# Antibody Fv mutations against a PapB/FocB family regulator

The target is a PapB/FocB family fimbrial expression transcriptional regulator from Enterobacteriaceae.

Target sequence: MSSLLNGGKMFLHLRPGEVSDEMFYSLIDLSSIRSEKVVNALRDHFVESKRRVDVCSKYNVNPGYLSIKIKELQGINSKAINYYQHYNQKMGVTKIS

Starting Fv, numbered sequentially along each chain: VH: QVQLQESGPGLVAPSQSLSITCTVSGFSLSYYSVNWVRQPPGKGLEWLGMILPLGITEYNSALKSRLSISKDNSKSQVFLKMNSLHTDDTARYYCARSRIRRLDYWGQGTTLTVSS VL: DIVLTQSPASLSASVGETVTITCRASGNVDNFLAWYQQKQGKSPQLLVYSASNLADGVPSRFSGSGSGTQYSLKINSLQPEDFGSYYCQHDSTYPYTFGGGTKLEIK

Backbone model:
């Protein structure tokens, strides 16, 4: 999803430090995540490129739980990219507004 | 200080279009989603839709064909457009911000009356 | 779409009483349920999110509970400022929907 808004290149995988705030908070709204401390930890990881061990210590987040939520965000991103590619093949580009 | 303020036409004839603007301050549309909710006189709340920070929109299923939500981050404004108005669309229209899906701050709302 | 059924639709109570409002969902919302208070002539205000978490500034006499499809808002020791309408809302999946509301009136 970040590649769709940053110069048109697609990334199949969210990379730490390469996720914009707009992308990050949109992914959060599409997720099951409701804890502010978990959101803050994930933001530091994906937006600020902080290491998972460091964000878990800083925000007092269980590392196993964080890993599950990272996987959830990766899954949402992958589904969005896959849908976008399939739709473009059949019907053309849908404008995202 | 977080504020949202709706502005709209007040009175519109049936079959015409509605355009309402939500002007926000005290937060960035890059970090928060904005939701539209309406309330007919004497009735409950109805969620109309939202726009995510990235610009993705979600809509009420029954109204989707008539609704359009857009925004301009540089002006701190969110727009609601609704086509083919009926008298049943008479309501108070609110915008409300959300992050983590909580509608934590609401505007005062603006009343739309659809009447000939 | 998930339908939320609130009960009761209206409720009369005196200051100092304890009241409970319920919200039943037509499908599992996994605790992604919020409660809003709306005083007459005012905008709604968030009271509870994620079934049981109080929003900032909300008095501790309010509490939310429930799981799955059944949720409740409890108000202990009612105060004059608590009278108004209450709405549950789910945020588990799009579209969001509100319950029909509960009007809490002074007895």
């Amino acid at each position: 999803m970040s590649s769709l808004l940053n110069g048109g290149k697609m990334f199949l995988h969210l990379r730490p430090g390469e996720v914009s705030d707009e992308m990050f908070y949109s992914l959060i709204d599409l997720s099951s995540i409701r804890s502010e401390k978990v959101v803050n930890a994930l933001r530091d990881h994906f937006v600020e490129s902080k290491r998972r061990v460091d964000v878990c210590s800083k925000y007092n987040v269980n590392p196993g739980y964080l890993s599950i939520k990272i996987k959830e965000l990766q899954g949402i991103n992958s589904k969005a990219i896959n849908y976008y590619q399939h739709y473009n093949q059949k019907m053309g580009v849908t404008k995202i507004s | 200080q977080v504020q949202l303020q709706e502005s709209g036409p007040g009175l519109v004839a049936p079959s015409q279009s509605l355009s309402i603007t939500c002007t926000v301050s005290g937060f960035s549309l890059s970090y928060y989603s904005v939701n539209w909710v309406r309330q007919p006189p004497g009735k409950g709340l109805e969620w109309l839709g939202m726009i995510l920070p990235l610009g993705i929109t979600e809509y009420n299923s029954a109204l989707k064909s008539r609704l359009s939500i857009s925004k301009d981050n540089s002006k701190s404004q969110v727009f609601l457009k609704m086509n083919s108005l009926h008298t049943d669309d008479t309501a108070r229209y609110y915008c409300a911000r959300s992050r983590i899906r909580r509608l934590d701050y609401w505007g005062q709302g603006t009343t739309l009356t659809v009447s000939s | 779409d998930i339908v939320l059924t609130q009960s009761p639709a209206s409720l009369s109570a005196s200051v100092g009483e304890t009241v409970t409002i319920t919200c039943r969902a037509s499908g599992n919302v996994d605790n992604f349920l919020a409660w809003y208070q709306q005083k007459q002539g005012k905008s709604p205000q968030l009271l509870v999110y994620s079934a049981s978490n109080l929003a900032d500034g909300v008095p501790s006499r309010f509490s939310g509970s429930g799981s799955g499809t059944q949720y409740s808002l409890k108000i202990n020791s009612l105060q004059p400022e608590d009278f108004g309408s209450y709405y549950c809302q789910h945020d588990s999946t799009y579209p969001y929907t509100f319950g029909g509301g509960t009007k809490l009136e002074i007895k």

All structures and effects on binding described here are computed predictions, not laboratory measurements.

Step 1. With heavy S30L, Y31H and L54Q, interaction with the target is predicted to be strongly disfavoured. In the starting design, heavy S30 hydrogen-bonds to target E22, and heavy Y31 rests against target D21 and Y25. Heavy L54 lies on target E22 and M23 and makes a backbone hydrogen bond to target S26. The variant cannot be placed reliably. Losing a hydroxyl, shrinking a ring and making a nonpolar contact polar could each contribute, and the starting design is kept.

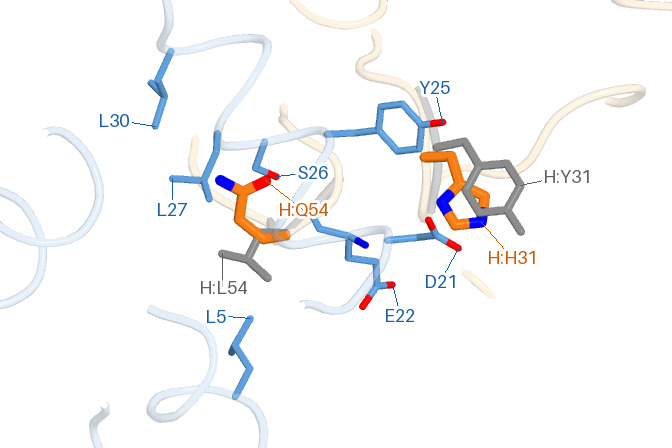
Heavy L54Q and Y31H laid onto the earlier pose near target D21, E22, Y25 and S26, with old side chains gray, new ones orange and target residues blue. In every panel, a dashed line is a polar contact in that particular model; the text goes by what most predictions agree on, which may be fewer bonds.

Step 2. The heavy R102K and light Y96F changes are predicted to help binding. In CDR-H3, heavy R102 hydrogen-bonds to the backbone of target R34, whereas the lysine forms a salt bridge with target E36. Light position 96 has no consistent contact before or after, and heavy I100 loses its contact with target V39. The new charge pair is the likelier cause, although the mutations are not tested separately. Both are carried forward.

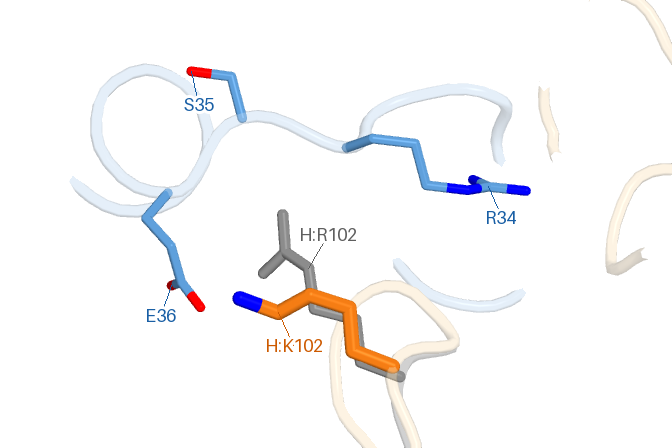
Heavy R102K with target R34, S35 and E36.

Step 3. Grafting heavy Y31F and I100H onto the best design so far greatly loosens its predicted grip. Heavy Y31 contacts target D21 and Y25, while heavy I100 sits against target R34 and E36 and makes a backbone hydrogen bond to target D29. No dependable pose remains. A polar ring may fit poorly in the isoleucine's place, or the tyrosine hydroxyl may matter beside an acidic residue. Neither mutation is kept.

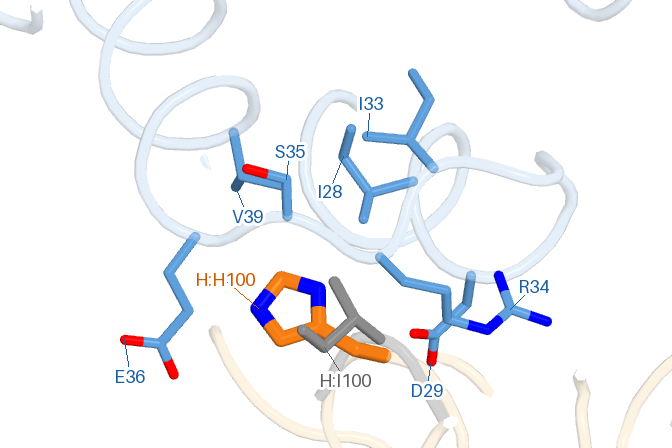
Heavy I100H with target D29, R34, E36 and V39.

Step 4. Under the light S92D variant, the modelled interaction is disfavoured. The CDR-L3 serine has no regular contact with the target, and the aspartate only grazes target R34. An acid near an arginine looks complementary, but no salt bridge forms, and the neighbouring light D91 already pairs with that residue. The contacts do not explain the decline, and the serine stays.

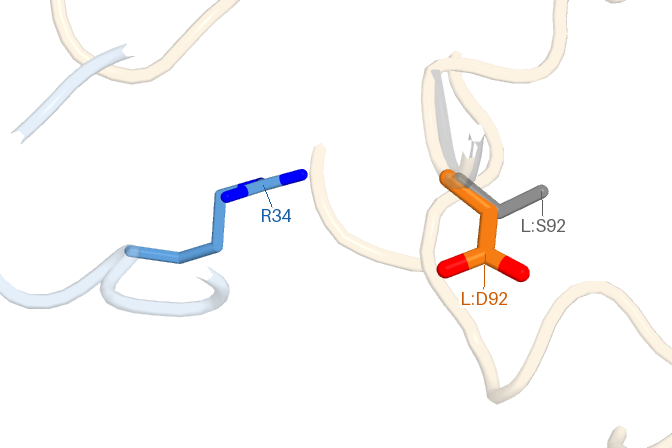
Light S92D with target R34.

Step 5. The heavy R101V change is predicted to hurt binding severely. This CDR-H3 arginine hydrogen-bonds to the backbone of target D29 and lies along target R34, despite their like charges. With valine, the complex has no reliable pose. A short nonpolar side chain cannot donate that hydrogen bond, which suggests that the arginine's reach and donor groups outweigh any repulsion. Heavy R101 is retained.

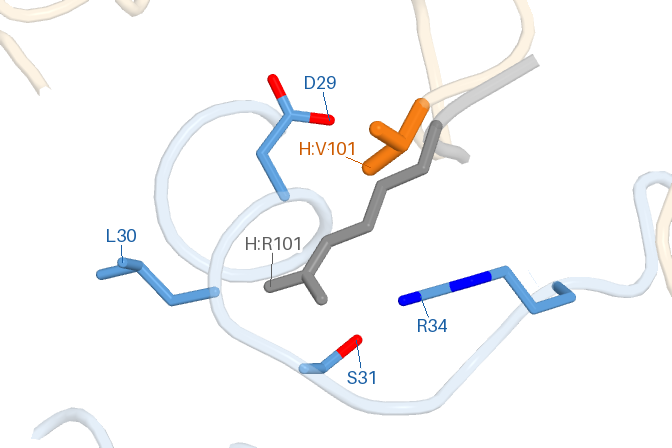
Heavy R101V with target D29, L30, S31 and R34.

Step 6. Introducing heavy K102N sharply weakens the design's computed hold on the target. The lysine's salt bridge to target E36 cannot be made by the shorter, neutral asparagine, and the binding position becomes uncertain. Since both arginine and lysine support a defined complex, this site appears to need a long, positively charged side chain. The lysine stays.

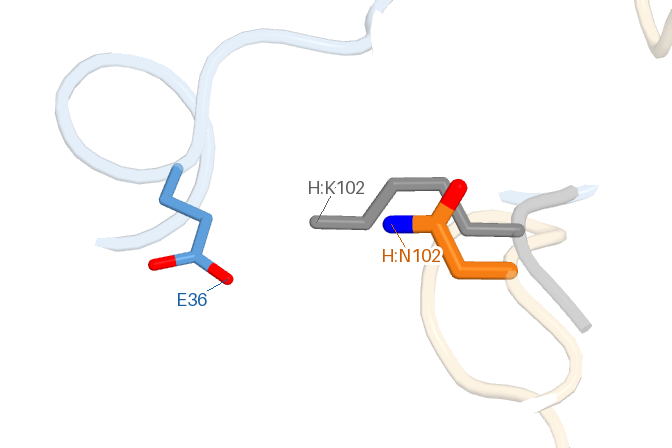
Heavy K102N with target E36.

Step 7. With heavy L52I, heavy R99S and light S50P, the interaction is expected to be disfavoured. Heavy I52 keeps the leucine's contacts with target S26, D29 and L30, and light position 50 still only brushes target R34. Heavy S99 loses the arginine's contact with target Y25. Elsewhere, light Y49 gains packing and a hydrogen bond with target R34, but light D91 loses its backbone hydrogen bond to that residue and heavy I100 leaves target E36. The decline cannot be assigned to one mutation, and all three are dropped.

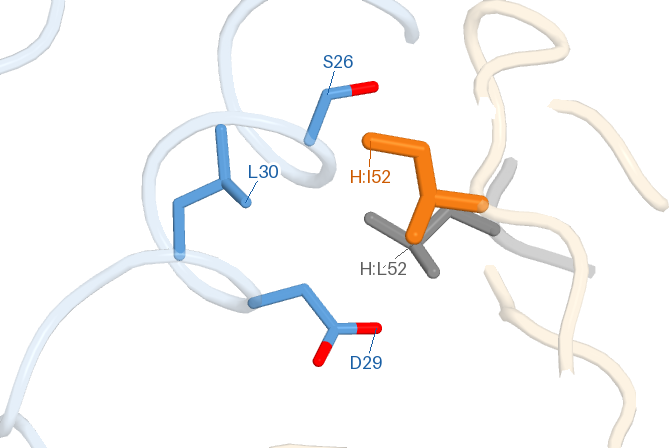
Heavy L52I with target S26, D29 and L30.

Step 8. The heavy Y31R change helps predicted binding. The CDR-H1 arginine preserves the tyrosine's packing against target D21 and Y25 and adds a salt bridge to D21. That pairing probably outweighs the nearby like charge of target R43. Heavy S30 also exchanges its earlier hydrogen bond to target E22 for one between the two backbones. The mutation joins the best design so far.

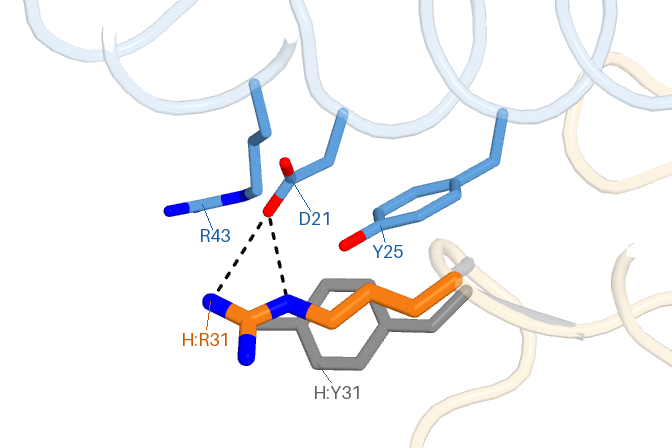
Heavy Y31R with target D21, Y25 and R43.

Step 9. Adding heavy P53I and L54V greatly loosens the modelled grip. In CDR-H2, the proline lies against target E22, Y25 and S26. Isoleucine keeps only Y25 of these, while gaining packing and a backbone hydrogen bond with target D29. Valine gives up the leucine's contacts with target E22 and M23 and its hydrogen bond to target S26. Heavy L52 also loses target S26 and L30, and heavy S30 loses its backbone bond. Two β-branched residues probably reshape a loop that fitted this helix closely, and neither is kept.

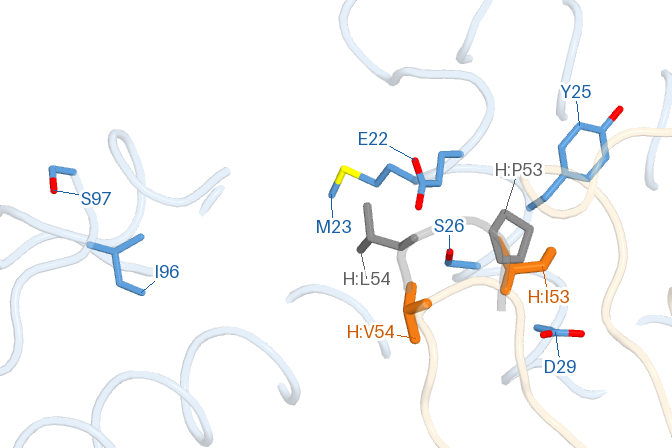
Heavy P53I and L54V with target E22, M23, Y25, S26 and D29.

Step 10. Under the heavy R101E variant, interaction is predicted to be strongly disfavoured. Glutamate would replace the repulsion from target R34 with an attraction, yet no credible pose emerges. Like valine, it cannot donate the arginine's hydrogen bond to the backbone of target D29, and it may also be repelled by that acidic residue. Heavy R101 again stays.

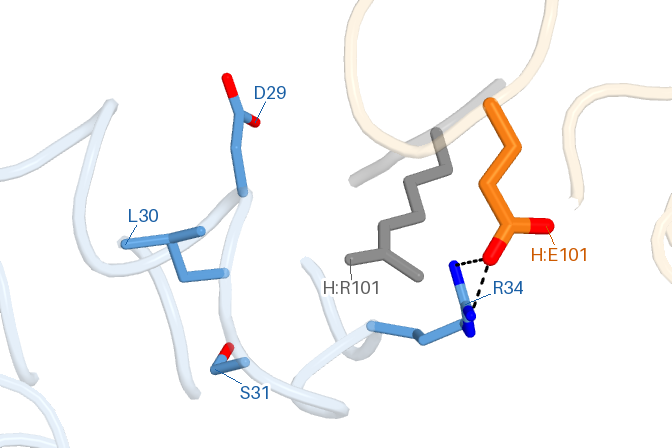
Heavy R101E with target D29, L30, S31 and R34.

Step 11. The light Y94A change is roughly neutral for predicted binding. The CDR-L3 tyrosine only skims target D29 and L30, and alanine makes no lasting contact. Elsewhere, framework residue heavy N73 regains a hydrogen bond to target E22 that is present in the starting design. The ring appears to contribute little, and the best design so far is unchanged.

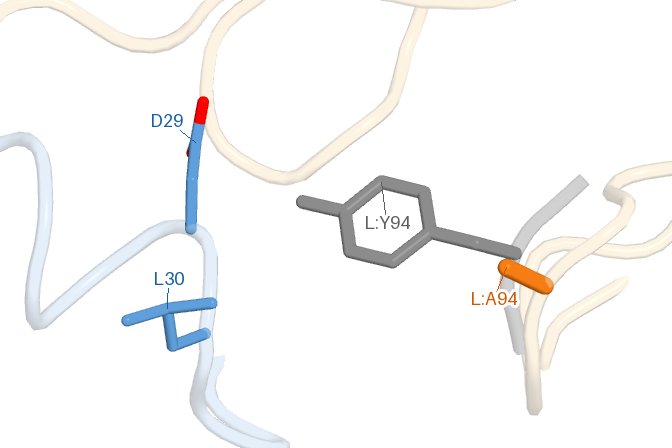
Light Y94A with target D29 and L30.

Step 12. Grafting heavy S30N and I100V onto the best design so far loosens its predicted grip. Heavy N30 still rests on target E22 but lacks the serine's backbone hydrogen bond. Heavy V100, one carbon smaller than isoleucine, keeps target R34 and makes a backbone hydrogen bond to target D29, but no longer contacts target E36. Either loss could be responsible, and both mutations are discarded.

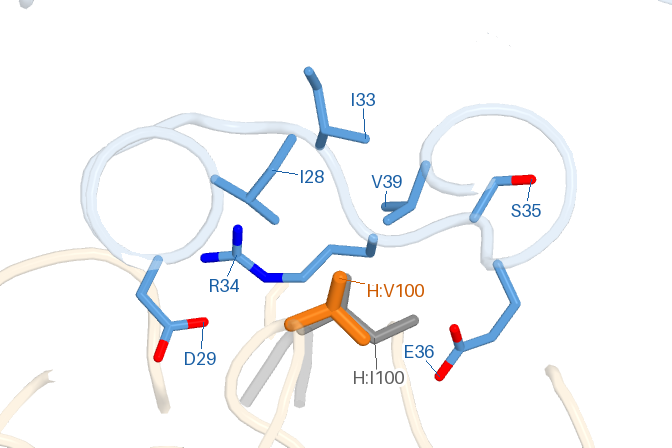
Heavy I100V with target D29, R34, E36 and V39.

Step 13. With heavy M50Y and R99A, the computed interaction is essentially unaffected. Heavy position 50 has only marginal contact with target D29 as either residue. Heavy R99 here contacts target Y25 and forms a salt bridge with target E36, whereas alanine merely grazes target D29. Heavy I100 loses target E36, and heavy N73 gains its hydrogen bond to target E22. The arginine may be dispensable because its salt bridge comes and goes between models, although compensation by the tyrosine is possible. Neither mutation is adopted.

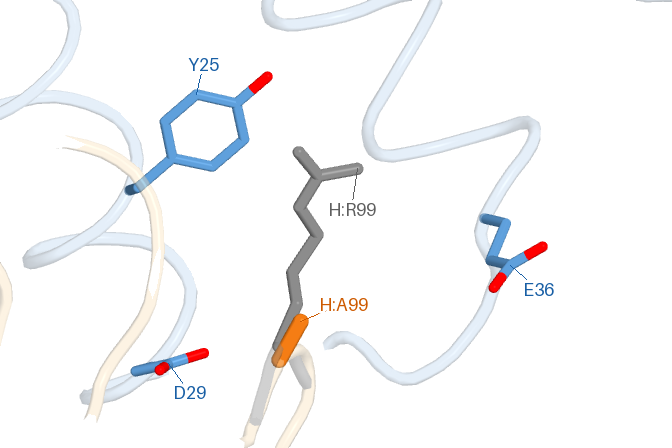
Heavy R99A with target Y25, D29 and E36.

Step 14. The light F32H, S92D and Y94F changes are predicted to help binding. In CDR-L1, histidine keeps the phenylalanine's contact with target R34 but loses target S32. Light D92 only brushes target R34, and light F94 remains at the fringe of target D29 and L30. Heavy N73 again hydrogen-bonds to target E22, as it also does in two neutral variants. These contacts offer no clear explanation. Light S92D is unfavourable alone in step 4, so its effect either depends on context or is outweighed here. All three are carried forward.

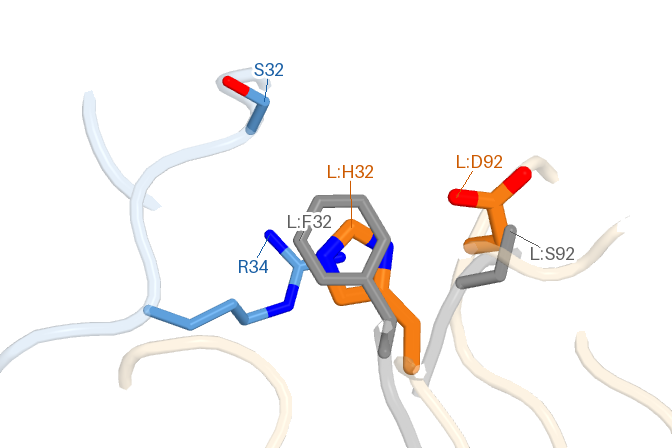
Light F32H and S92D with target S32 and R34.

Step 15. Introducing heavy L54I and light D91R greatly weakens the predicted hold on the target. Heavy I54 preserves the leucine's contacts and adds packing on target S26. Light R91 loses the aspartate's salt bridge and backbone hydrogen bond to target R34, and only grazes target D29. Heavy R101 shifts from the backbone of target D29 to that of target L30 and S31, while heavy R31 and L52 lose packing on target D21 and D29, respectively. The charge reversal is the more plausible cause, though it is not isolated. Neither mutation is kept.

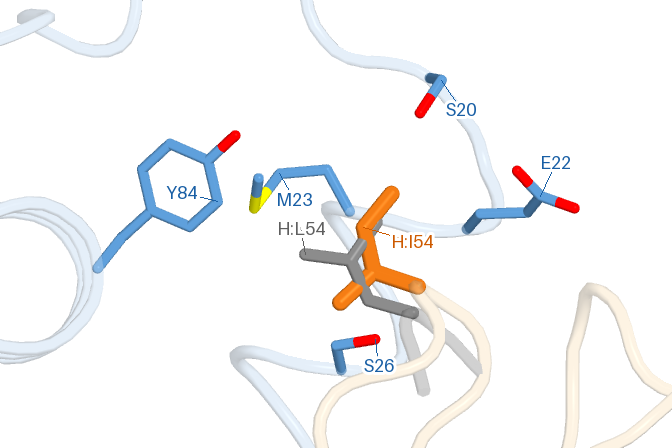
Heavy L54I with target E22, M23 and S26.

The best design overall comes from step 14 and carries heavy Y31R and R102K with light F32H, S92D, Y94F and Y96F. It is predicted to bind far better than the starting design, with a confidently modelled interface.

Final sequence: VH: QVQLQESGPGLVAPSQSLSITCTVSGFSLSRYSVNWVRQPPGKGLEWLGMILPLGITEYNSALKSRLSISKDNSKSQVFLKMNSLHTDDTARYYCARSRIRKLDYWGQGTTLTVSS VL: DIVLTQSPASLSASVGETVTITCRASGNVDNHLAWYQQKQGKSPQLLVYSASNLADGVPSRFSGSGSGTQYSLKINSLQPEDFGSYYCQHDDTFPFTFGGGTKLEIK

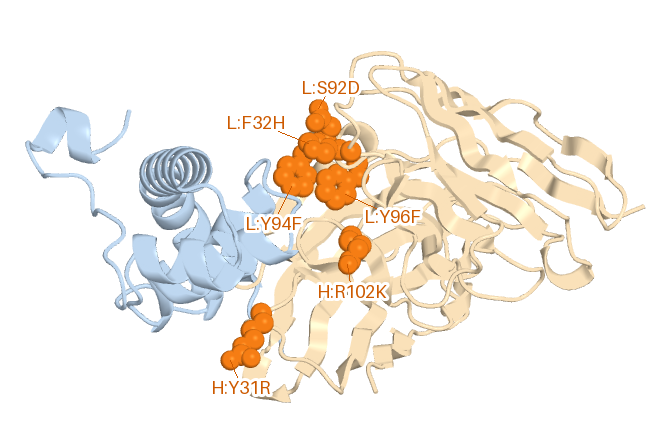
The whole final complex, with the target pale blue, the binder pale orange and side chains that differ from the start shown as orange spheres.

Against this target, the predictions favour long basic side chains at three positions: arginine at heavy 31 for target D21, arginine at heavy 101 for the backbone of target D29, and lysine at heavy 102 for target E36. Target R34 is best met by an acid at light 91, with heavy I100 and a ring at light 32 lying against it. Nonpolar heavy L52, P53 and L54 cover the helix from target E22 to L30, supported by hydrogen bonds from small polar residues: heavy S30 and N73 to target E22, and heavy S33 to target D29. Light 94 appears tolerant, as may heavy 50 and 99.

The predictions argue against shortening and neutralising heavy 101 or 102, or making heavy 101 acidic. On the evidence of combined mutations, they also discourage reshaping heavy 53 and 54, replacing heavy S30 or I100, and placing a positive charge at light 91.